Fitting a nanobody to an HD domain protein from Chloroflexota

The site on this HD domain-containing protein from Chloroflexota posed a mixed chemical problem. It combined a largely hydrophobic helical face with charged side chains on and around it, so a binder had to cover the oily surface without stranding those charges away from water.

Target sequence: MLNETANKQPSDGSEANQNNQTRANASVTLNGYRLVTVDDLKRDPEVTAILQATNATMKQLGYTEHGQRHAGLVGNIAQNVLEHLGYDQRTYQLANIAGYLHDIGNVIHRQNHALSGALMAWEILKRMNMAPQECVLVMNAIGNHEEERGTATNAVSAAVIIADKADVHRSRVQNPRMEDFDIHDRVNYAAKRSFVRVRPEEKIIALELEIDTYYAAVIEYFEIFLSRMTMMRQACEFLGCKYQLIINDTQFA

Starting nanobody: QVKLQQSGGGLVQPGGSLRLSCAASESISGKNLMGWYRQAPGNQRELVATITNWGIAYYADSVKGRFTISRDNAKNTVYLQMNNLEPGDTAVYYCNLLIAVGDDRNERYWGQGTQVTVSS

The two are predicted to dock like this:
């Protein structure tokens, strides 16, 4: 995917022979480190086991879905936000990685999962030989995504916050019986569509929601996701963008 | 122990105007909504309008275009300007404060209620 920078040098005078190779199906190095991608994480059996156990734990505790679907979606949205805003490829790949790993700390405990997940991500990415500067960026983004204490600290961090707080959808409901729905179940079940739209020329990031008001009133979204709305707005501002909130074709921000 | 003190209200003819005020007993830091619900006799309490501490307002369909919510964070006070009042607006109006306390949980506080009566 990228050129390989070889450490082996021919004899004197052959500084020009570098090339070769790095673009075929091989991993590319960055000063002896691997350019880790989200696909590497998706194929890793440790990461897969952690995400499956994370969702099982959250389901047992009565929380919404926190498995591979949510992880993958958050990674993809975080990447797409930075890509549409014109960030370089490696930066938006790191946002995808950070989004994919952001909730792994929940396998340990819901409390402080951003901090524990950040440390777990450091160990996983180091094992994969990711460059230290990239590991720190991912670790920082994961550690700062929690609603009460997190804030955007860089572009990757901001993108993960935007992506994570946008995931309101009926597919997140894990309770099998509608008669047992609490307000969070009803609001997520009512969300038929959630979409993050980036308009880079206008510097706008919009969250577009379609809410079926048979299951939840629009005000109930405001009430239970007040912290998410605030964090999304602040993360959008960090990226130099205005936050818009559009629910059922009505603009509220 | 936040307390909400309401003022305003009263009797007005159809087409008239009233302004409600609600002051919180202390500064509310963090993410919150302040606004009003109303309850007519025999009905459930229903939302009228609410506004975030950074200015996003939400209105019930029945009052859009006639009512305006605003807030002054320096005074910890929210205001509801009610114009073109109709007999269907007759209710006890309750100030509400909802504070985000993390993990998608909230604390909710209510004012004492004030009567609004629209009668010819």
């Amino acid at each position: 995917m990228l050129n390989e920078t070889a450490n082996k040098q021919p004899s004197d005078g052959s500084e020009a022979n570098q090339n070769n190779q790095t673009r075929a199906n091989a991993s590319v190095t960055l000063n002896g480190y691997r350019l880790v991608t989200v696909d590497d994480l998706k194929r890793d059996p440790e990461v897969t086991a952690i995400l499956q156990a994370t969702n099982a734990t959250m389901k047992q505790l009565g929380y919404t879905e926190h498995g591979q679907r949510h992880a993958g979606l958050v990674g993809n949205i975080a990447q797409n936000v930075l890509e549409h805003l014109g960030y370089d490829q490696r930066t938006y790949q790191l946002a995808n990685i950070a989004g994919y790993l952001h909730d792994i700390g929940n396998v340990i405990h819901r409390q402080n999962h951003a901090l524990s997940g950040a440390l777990m991500a450091w160990e996983i990415l180091k094992r994969m030989n990711m460059a230290p500067q990239e590991c720190v960026l991912v670790m920082n983004a994961i550690g700062n995504h929690e609603e009460e204490r997190g804030t955007a600290t860089n572009a990757v961090s901001a993108a993960v916050i935007i992506a994570d707080k946008a995931d309101v959808h009926r597919s997140r409901v894990q309770n099998p019986r509608m008669e047992d729905f609490d307000i969070h179940d009803r609001v997520n079940y009512a969300a038929k569509r959630s979409f993050v739209r980036v308009r880079p020329e206008e510097k706008i990031i919009a969250l577009e929601l379609e809410i079926d008001t048979y299951y939840a009133a629009v005000i109930e979204y405001f009430e239970i996701f007040l912290s998410r709305m605030t964090m999304m707005r602040q993360a959008c501002e960090f990226l130099g963008c205005k936050y818009q909130l559009i629910i059922n074709d009505t603009q509220f921000a | 122990q936040v307390k909400l003190q309401q003022s305003g209200g009263g009797l007005v003819q159809p087409g008239g105007s009233l302004r409600l005020s609600c002051a919180a007993s202390e500064s509310i830091s963090g993410k919150n909504l302040m606004g009003w619900y109303r309850q007519a006799p025999g009905n459930q309490r229903e939302l009228v309008a609410t506004i975030t501490n950074w200015g996003i307002a939400y209105y019930a369909d029945s009052v859009k275009g006639r009512f305006t919510i605003s807030r002054d964070n320096a005074k910890n006070t929210v205001y509801l300007q009610m114009n073109n009042l109709e007999p269907g607006d007759t209710a006890v109006y309750y100030c509400n404060l909802l504070i985000a306390v993390g993990d998608d949980r909230n604390e909710r506080y209510w004012g004492q209620g004030t009567q609004v009566t629209v009668s010819s």

The structures and outcomes here reflect how a structure prediction model saw the interface, and none came from the bench. Numbering runs sequentially along each chain, without an antibody scheme. All changes were in the nanobody, and each mutant was built on the best design so far, the parent sequence.

At the start, the nanobody's CDR1 and CDR2 covered the target's helical stretch from Val218 to Arg233 and its strand residues Phe252 and Ala253. CDR3 reached toward the target's Arg110 and Glu148, while the nanobody's Tyr37 and Arg108 held the target's Glu223.

The first mutant changed threonine 52 to isoleucine in CDR2 and asparagine 106 to arginine in CDR3, and was predicted to perform better than the parent sequence. Thr52 had only grazed the target's Leu226, whereas isoleucine packed against Phe222, Leu226 and Met229, plausibly a better match for that oily patch. Arg106 traded a hydrogen bond to the target's Glu223 backbone for packing on Ile224. Both changes were kept.

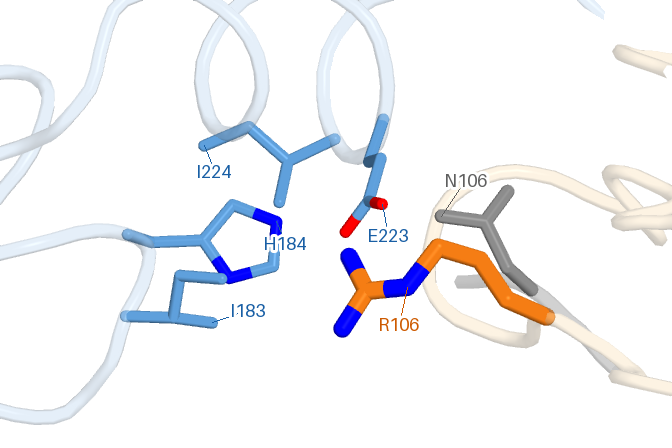
Asparagine 106 to arginine near the target's Glu223 and Ile224, with the old side chain gray, the new one orange and target residues blue. Only one of the repeated predictions is pictured each time, with dashes for its possible hydrogen bonds; the text goes by what most predictions agree on, which may be fewer bonds.

With isoleucine 52 to leucine and CDR3's glycine 102 to serine, the nanobody was modelled as about as good a binder as the parent sequence, which stayed. Leucine kept the target's Leu226 and Met229 but lost Phe222. Serine hydrogen-bonded to the target's Glu148, as the glycine backbone had.

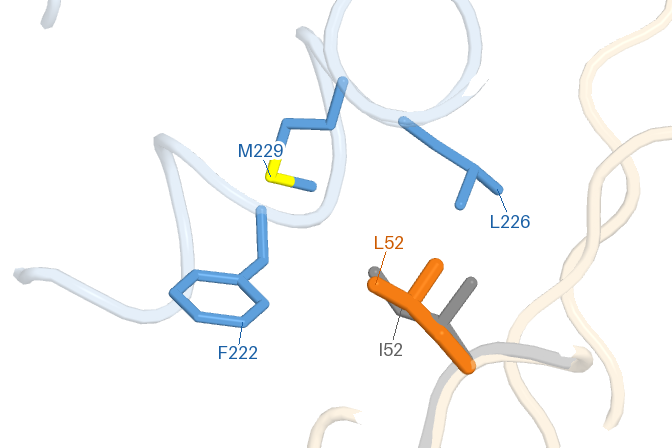
Isoleucine 52 to leucine beside the target's Phe222, Leu226 and Met229.

For isoleucine 52 to tryptophan with glycine 102 to asparagine, predicted affinity fell sharply, and neither was kept. Tryptophan touched the same residues as isoleucine, and asparagine still bonded to the target's Glu148. However, the nanobody's Trp54 lost its hydrogen bond to the target's Thr230, so the large ring may have crowded its neighbor.

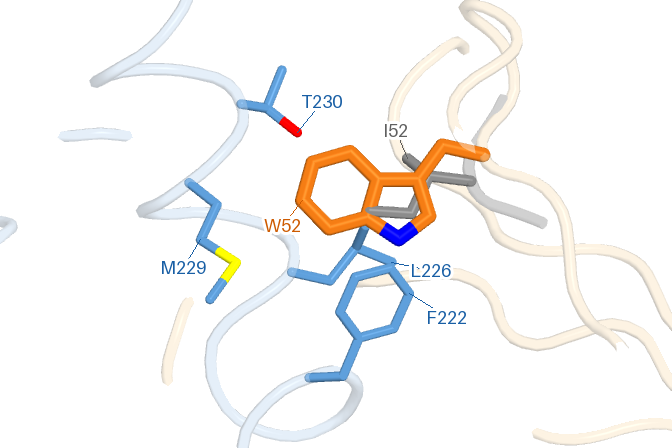
Isoleucine 52 to tryptophan among the target's Phe222, Leu226, Met229 and Thr230.

Once CDR2's isoleucine 56 went to valine and arginine 106 to aspartate, binding was expected to stay level, leaving the parent sequence in place. The smaller valine still covered the target's Phe222, Phe252 and Ala253. Aspartate gave up the target's Ile224 and hardly reached Glu223, suggesting that position 106 did not strictly need a positive charge.

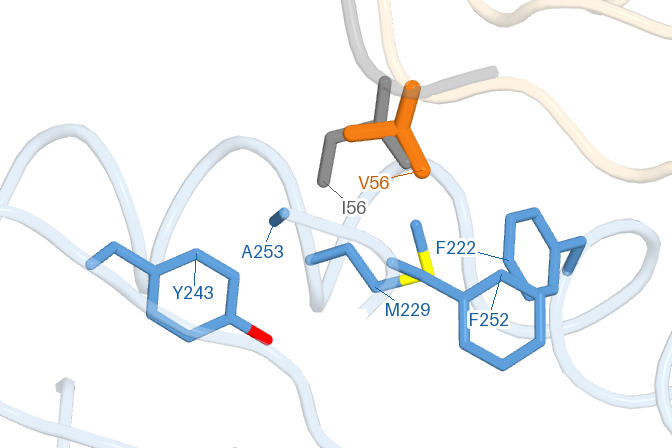
Isoleucine 56 to valine near the target's Phe222, Phe252 and Ala253.

Changing CDR1's leucine 33 to valine and glycine 102 to proline gave a mutant predicted to perform far worse, and it was dropped. Leucine had spanned the target's Phe222, Glu223 and Leu226, but the shorter valine reached only Leu226. Proline, which has no backbone NH to donate, lost the bond to the target's Glu148. Either loss could have been responsible.

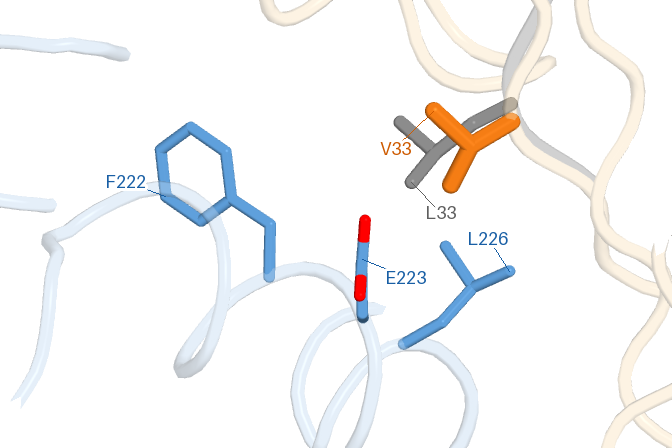
Leucine 33 to valine facing the target's Phe222, Glu223 and Leu226.

Isoleucine 52 to threonine with CDR2's tyrosine 58 to tryptophan made a far worse binder in the prediction, and was discarded. Tyr58 had lain against the target's Val218, Ile219, Phe222 and Phe252. The mutant could not be placed reliably, so there were no new contacts to interpret, though extra bulk at 58 and lost packing at 52 were both plausible causes.

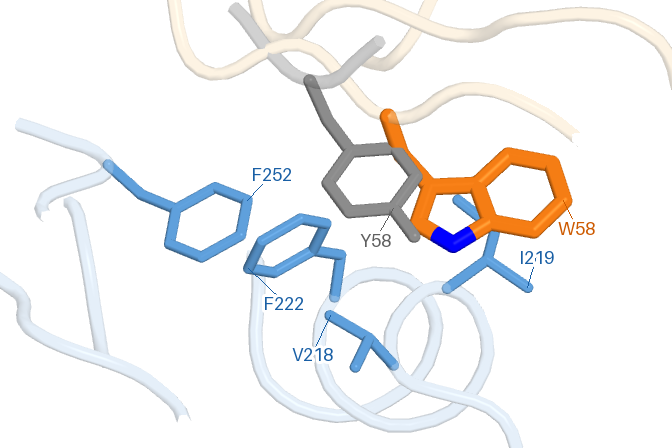
Tyrosine 58 to tryptophan with the target's Val218, Ile219, Phe222 and Phe252.

For leucine 33 to isoleucine with isoleucine 56 to glutamine, computed affinity dropped steeply, and the parent sequence stayed. Ile33 no longer touched the target's Glu223. Gln56 hydrogen-bonded to the backbone of the target's Phe252 and Ala253 but left Phe222, and Trp54's bond to the target's Thr230 disappeared. The new polar bonds apparently did not make up for these losses.

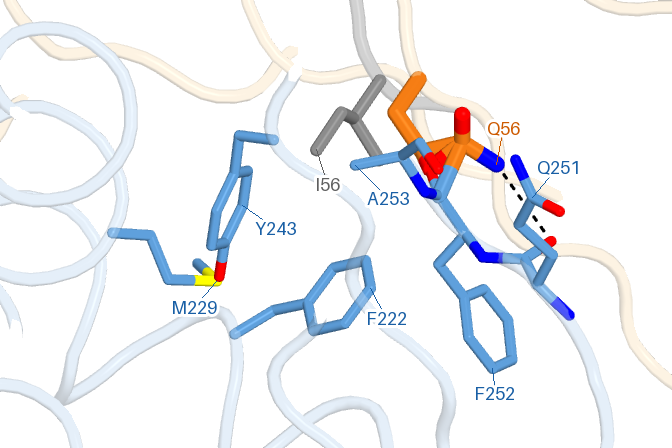
Isoleucine 56 to glutamine beside the target's Phe222, Phe252 and Ala253.

With glycine 102 to serine and aspartate 103 to glutamate in CDR3, binding was expected to increase, and both were carried forward. Serine only brushed the target's Glu148. Glutamate kept aspartate's salt bridge to the target's Arg110 and added one to Arg228, though it remained near the like-charged Glu147. Since serine had already appeared in a neutral mutant, glutamate's longer reach seemed the likelier cause.

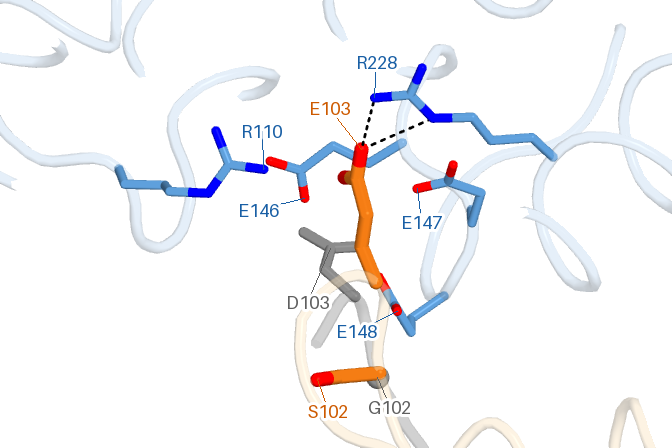
Aspartate 103 to glutamate and glycine 102 to serine near the target's Arg110, Glu147, Glu148 and Arg228.

A mutant carrying isoleucine 28 to threonine in CDR1 and tyrosine 58 to leucine was predicted to perform better, and became the parent sequence. Neither residue at 28 held a lasting contact. Leucine covered the same hydrophobic patch as tyrosine, and the nanobody's Leu33 picked up the target's Phe222. The smaller side chain may have let the surfaces settle together, although it was not tested alone.

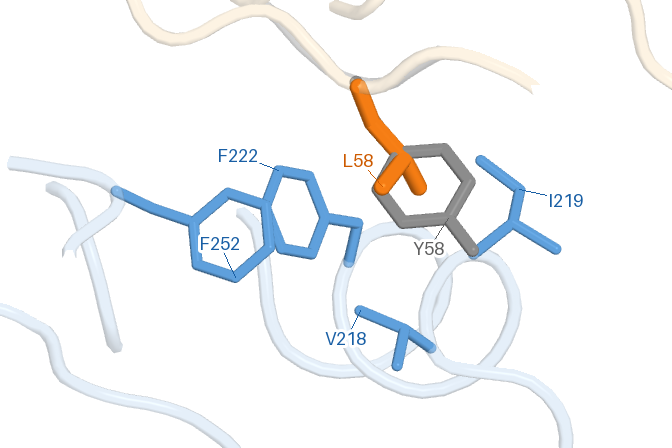
Tyrosine 58 to leucine against the target's Val218, Ile219, Phe222 and Phe252.

Leucine 33 to phenylalanine with CDR3's alanine 100 to leucine was modelled as a much worse binder, and was set aside. Both larger residues kept their predecessors' partners, including the target's Leu226. Elsewhere, Ile52 lost the target's Phe222 and Leu58 lost Val218, as though the added bulk had pushed the surfaces apart.

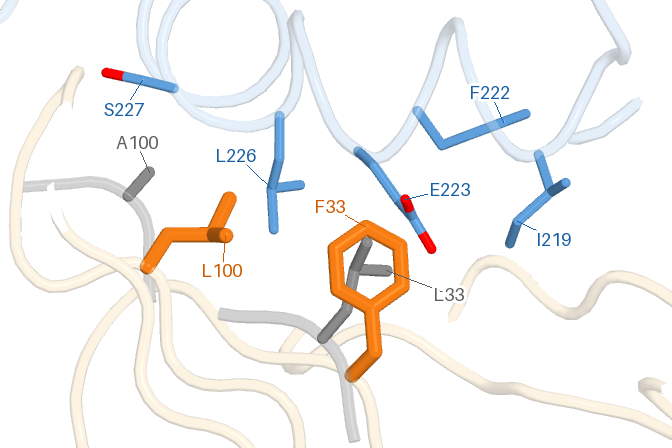
Leucine 33 to phenylalanine and alanine 100 to leucine around the target's Phe222, Glu223 and Leu226.

For CDR1's lysine 31 to leucine with CDR2's asparagine 53 to serine, predicted affinity went down, and the parent sequence stayed. Leucine retained the packing on the target's Ser227 and Thr230 but could not make lysine's hydrogen bond to the Glu147 backbone. Position 53 made no stable contact either way, though an effect on loop shape could not be excluded.

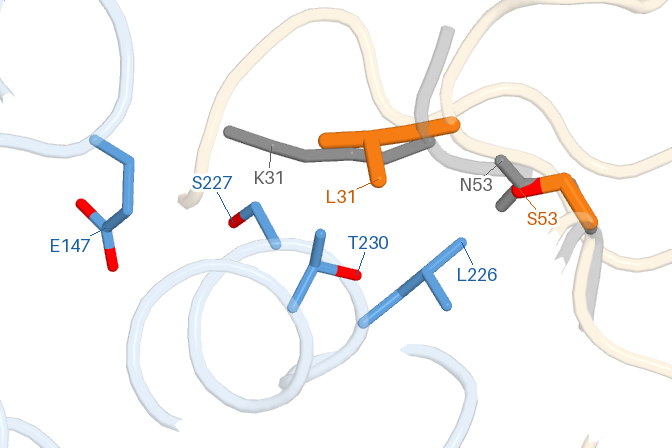
Lysine 31 to leucine and asparagine 53 to serine, with the target's Glu147, Ser227 and Thr230.

After serine 102 to asparagine and arginine 106 to tyrosine, binding was expected to hold steady, and neither was adopted. Asparagine weakened the contact that serine by then made with the target's Glu148. Tyrosine packed on the target's Ile224, like arginine, and bonded to its backbone. The tolerance for Asn102 pointed toward Trp52 as the trouble in their earlier pairing.

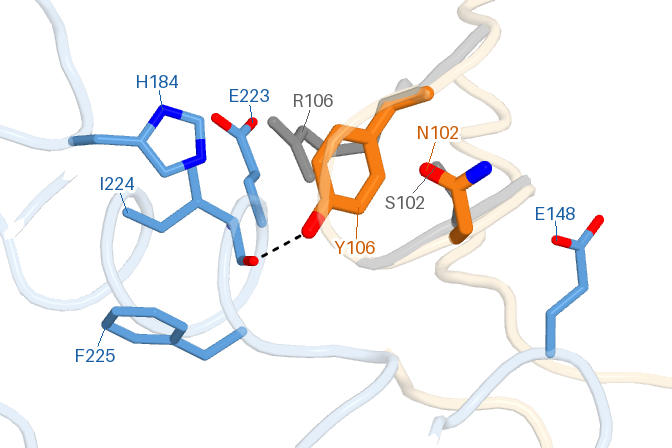
Arginine 106 to tyrosine and serine 102 to asparagine near the target's Glu148 and Ile224.

Tryptophan 54 to tyrosine in CDR2, together with arginine 106 to asparagine, was predicted to perform worse and was not kept. Tryptophan had covered the target's Met229, Thr230, Arg233 and Tyr243. Tyrosine bonded to the helix backbone but packed only on Thr230 and Arg233, while Asn106 swapped the target's Ile224 for a bond to the Glu223 backbone. The smaller ring's lost coverage probably contributed.

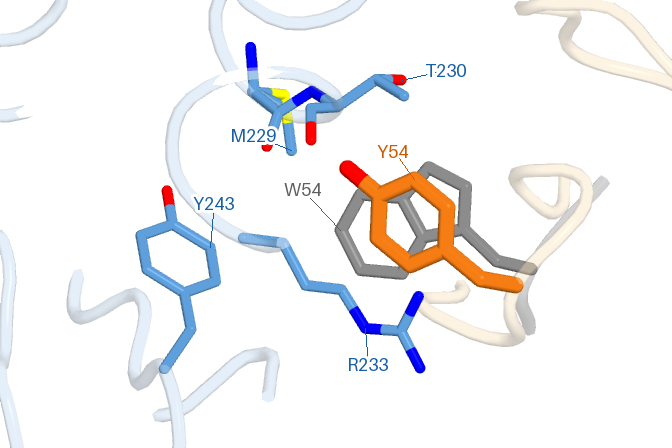
Tryptophan 54 to tyrosine beside the target's Met229, Thr230, Arg233 and Tyr243.

Combining isoleucine 52 to phenylalanine, leucine 58 to valine and glutamate 103 to threonine gave a far worse predicted binder, which was dropped. Phenylalanine added contact with the target's Met229, but valine fell short of Val218 and Phe252. Threonine formed hydrogen bonds with the target's Glu147 and His184 while giving up the salt bridges to Arg110 and Arg228. No single change could be blamed.

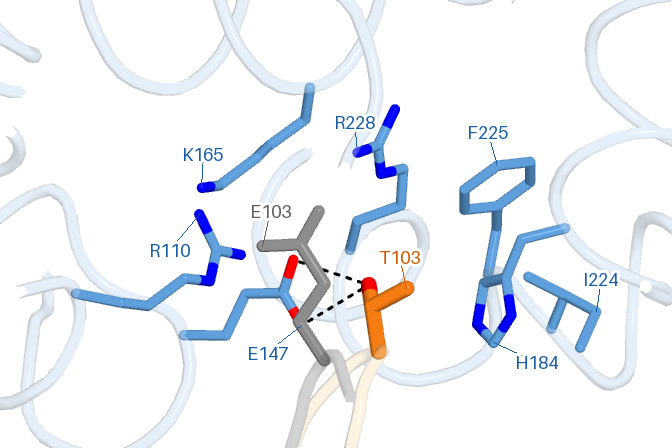
Glutamate 103 to threonine among the target's Arg110, Glu147, His184 and Arg228.

For lysine 31 to leucine, CDR2's alanine 57 to threonine and alanine 100 to aspartate, computed affinity rose, and all three were carried forward. This time Leu31 packed on the target's Leu226 as well as Ser227 and Thr230. Asp100 exchanged packing on Leu226 for a hydrogen bond to the target's Ser227 backbone, despite lying near Glu148. Thr57, like alanine, scarcely touched the target. Given Leu31's earlier result, its value seemed to depend on the accompanying changes.

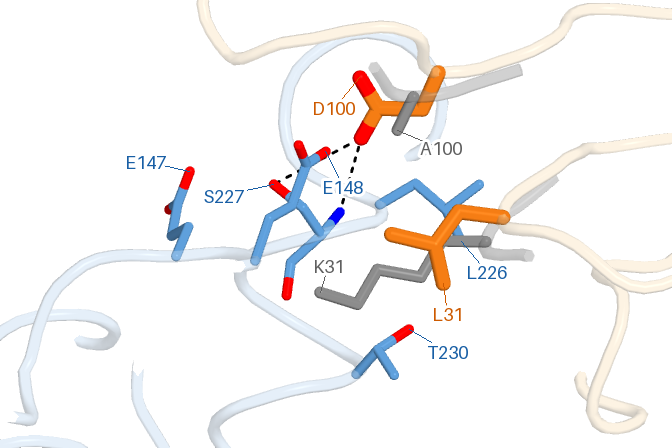
Lysine 31 to leucine and alanine 100 to aspartate near the target's Glu148, Leu226, Ser227 and Thr230.

With leucine 58 to tyrosine, aspartate 100 to alanine and arginine 106 to leucine, binding was expected to decrease greatly, and the parent sequence stayed. Tyrosine kept leucine's partners, but alanine lost the bond to the target's Ser227. Leu106 lost the packing on the target's Ile224 and the bonds arginine by then made to the Glu223 and Ile224 backbone. These polar losses could have contributed, as could the larger ring at 58.

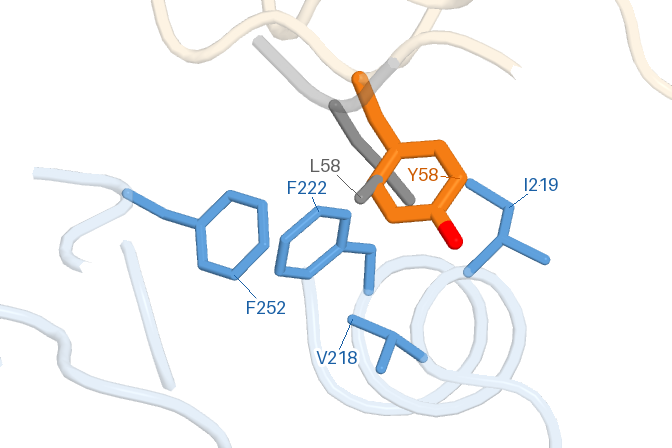
Leucine 58 to tyrosine against the target's Val218, Ile219, Phe222 and Phe252.

Isoleucine 52 to threonine with glutamate 103 to aspartate was predicted to perform worse, and was not kept. Threonine only skimmed the target's Leu226, on which isoleucine had packed. The shorter aspartate lost the salt bridge to the target's Arg110 and sat near Glu146, where repulsion was likely.

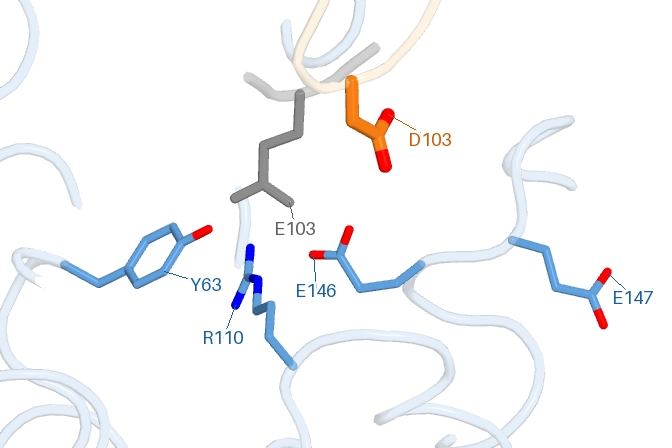
Glutamate 103 to aspartate near the target's Arg110 and Glu146.

The best design overall was the mutant that introduced Leu31, Thr57 and Asp100, on top of Thr28, Ile52, Leu58, Ser102, Glu103 and Arg106. It was predicted to bind far better than the start, with a confidently modelled interface.

Final nanobody: QVKLQQSGGGLVQPGGSLRLSCAASESTSGLNLMGWYRQAPGNQRELVATIINWGITLYADSVKGRFTISRDNAKNTVYLQMNNLEPGDTAVYYCNLLIDVSEDRRERYWGQGTQVTVSS

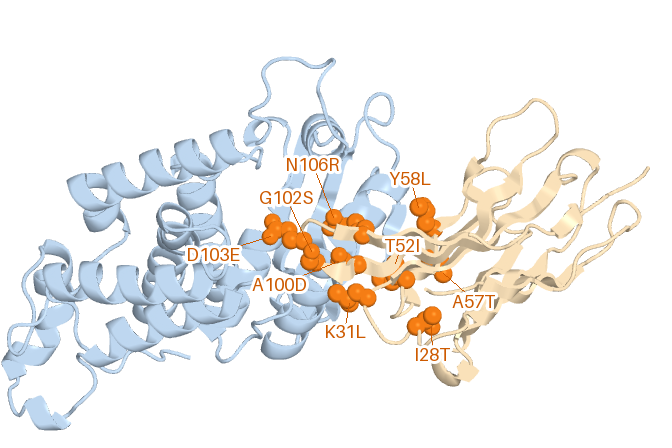
The final complex, with the target pale blue, the nanobody pale orange and side chains that differ from the start as orange spheres.

Overall, the predictions favored medium-sized aliphatic side chains over the target's Val218, Ile219, Phe222, Leu226 and Phe252. On the nanobody, that meant leucine at 33 and 58, isoleucine or leucine at 52, and isoleucine or valine at 56, with a broad tryptophan at 54 reaching the target's Met229 and Tyr243. Around this core they favored Glu103 for the target's Arg110, and Asp100 for the Ser227 backbone when accompanied by Leu31 and Thr57. Tyr37 and Arg108 held the target's Glu223 in the final design but were never varied, while positions 102 and 106 accepted several polar residues.

Because changes came in groups, the warnings remained inferences. The predictions disfavored mutants that replaced Leu33, put an aromatic ring or threonine at 52, tryptophan or valine at 58, glutamine at 56 or proline at 102, or shortened Trp54 or Glu103.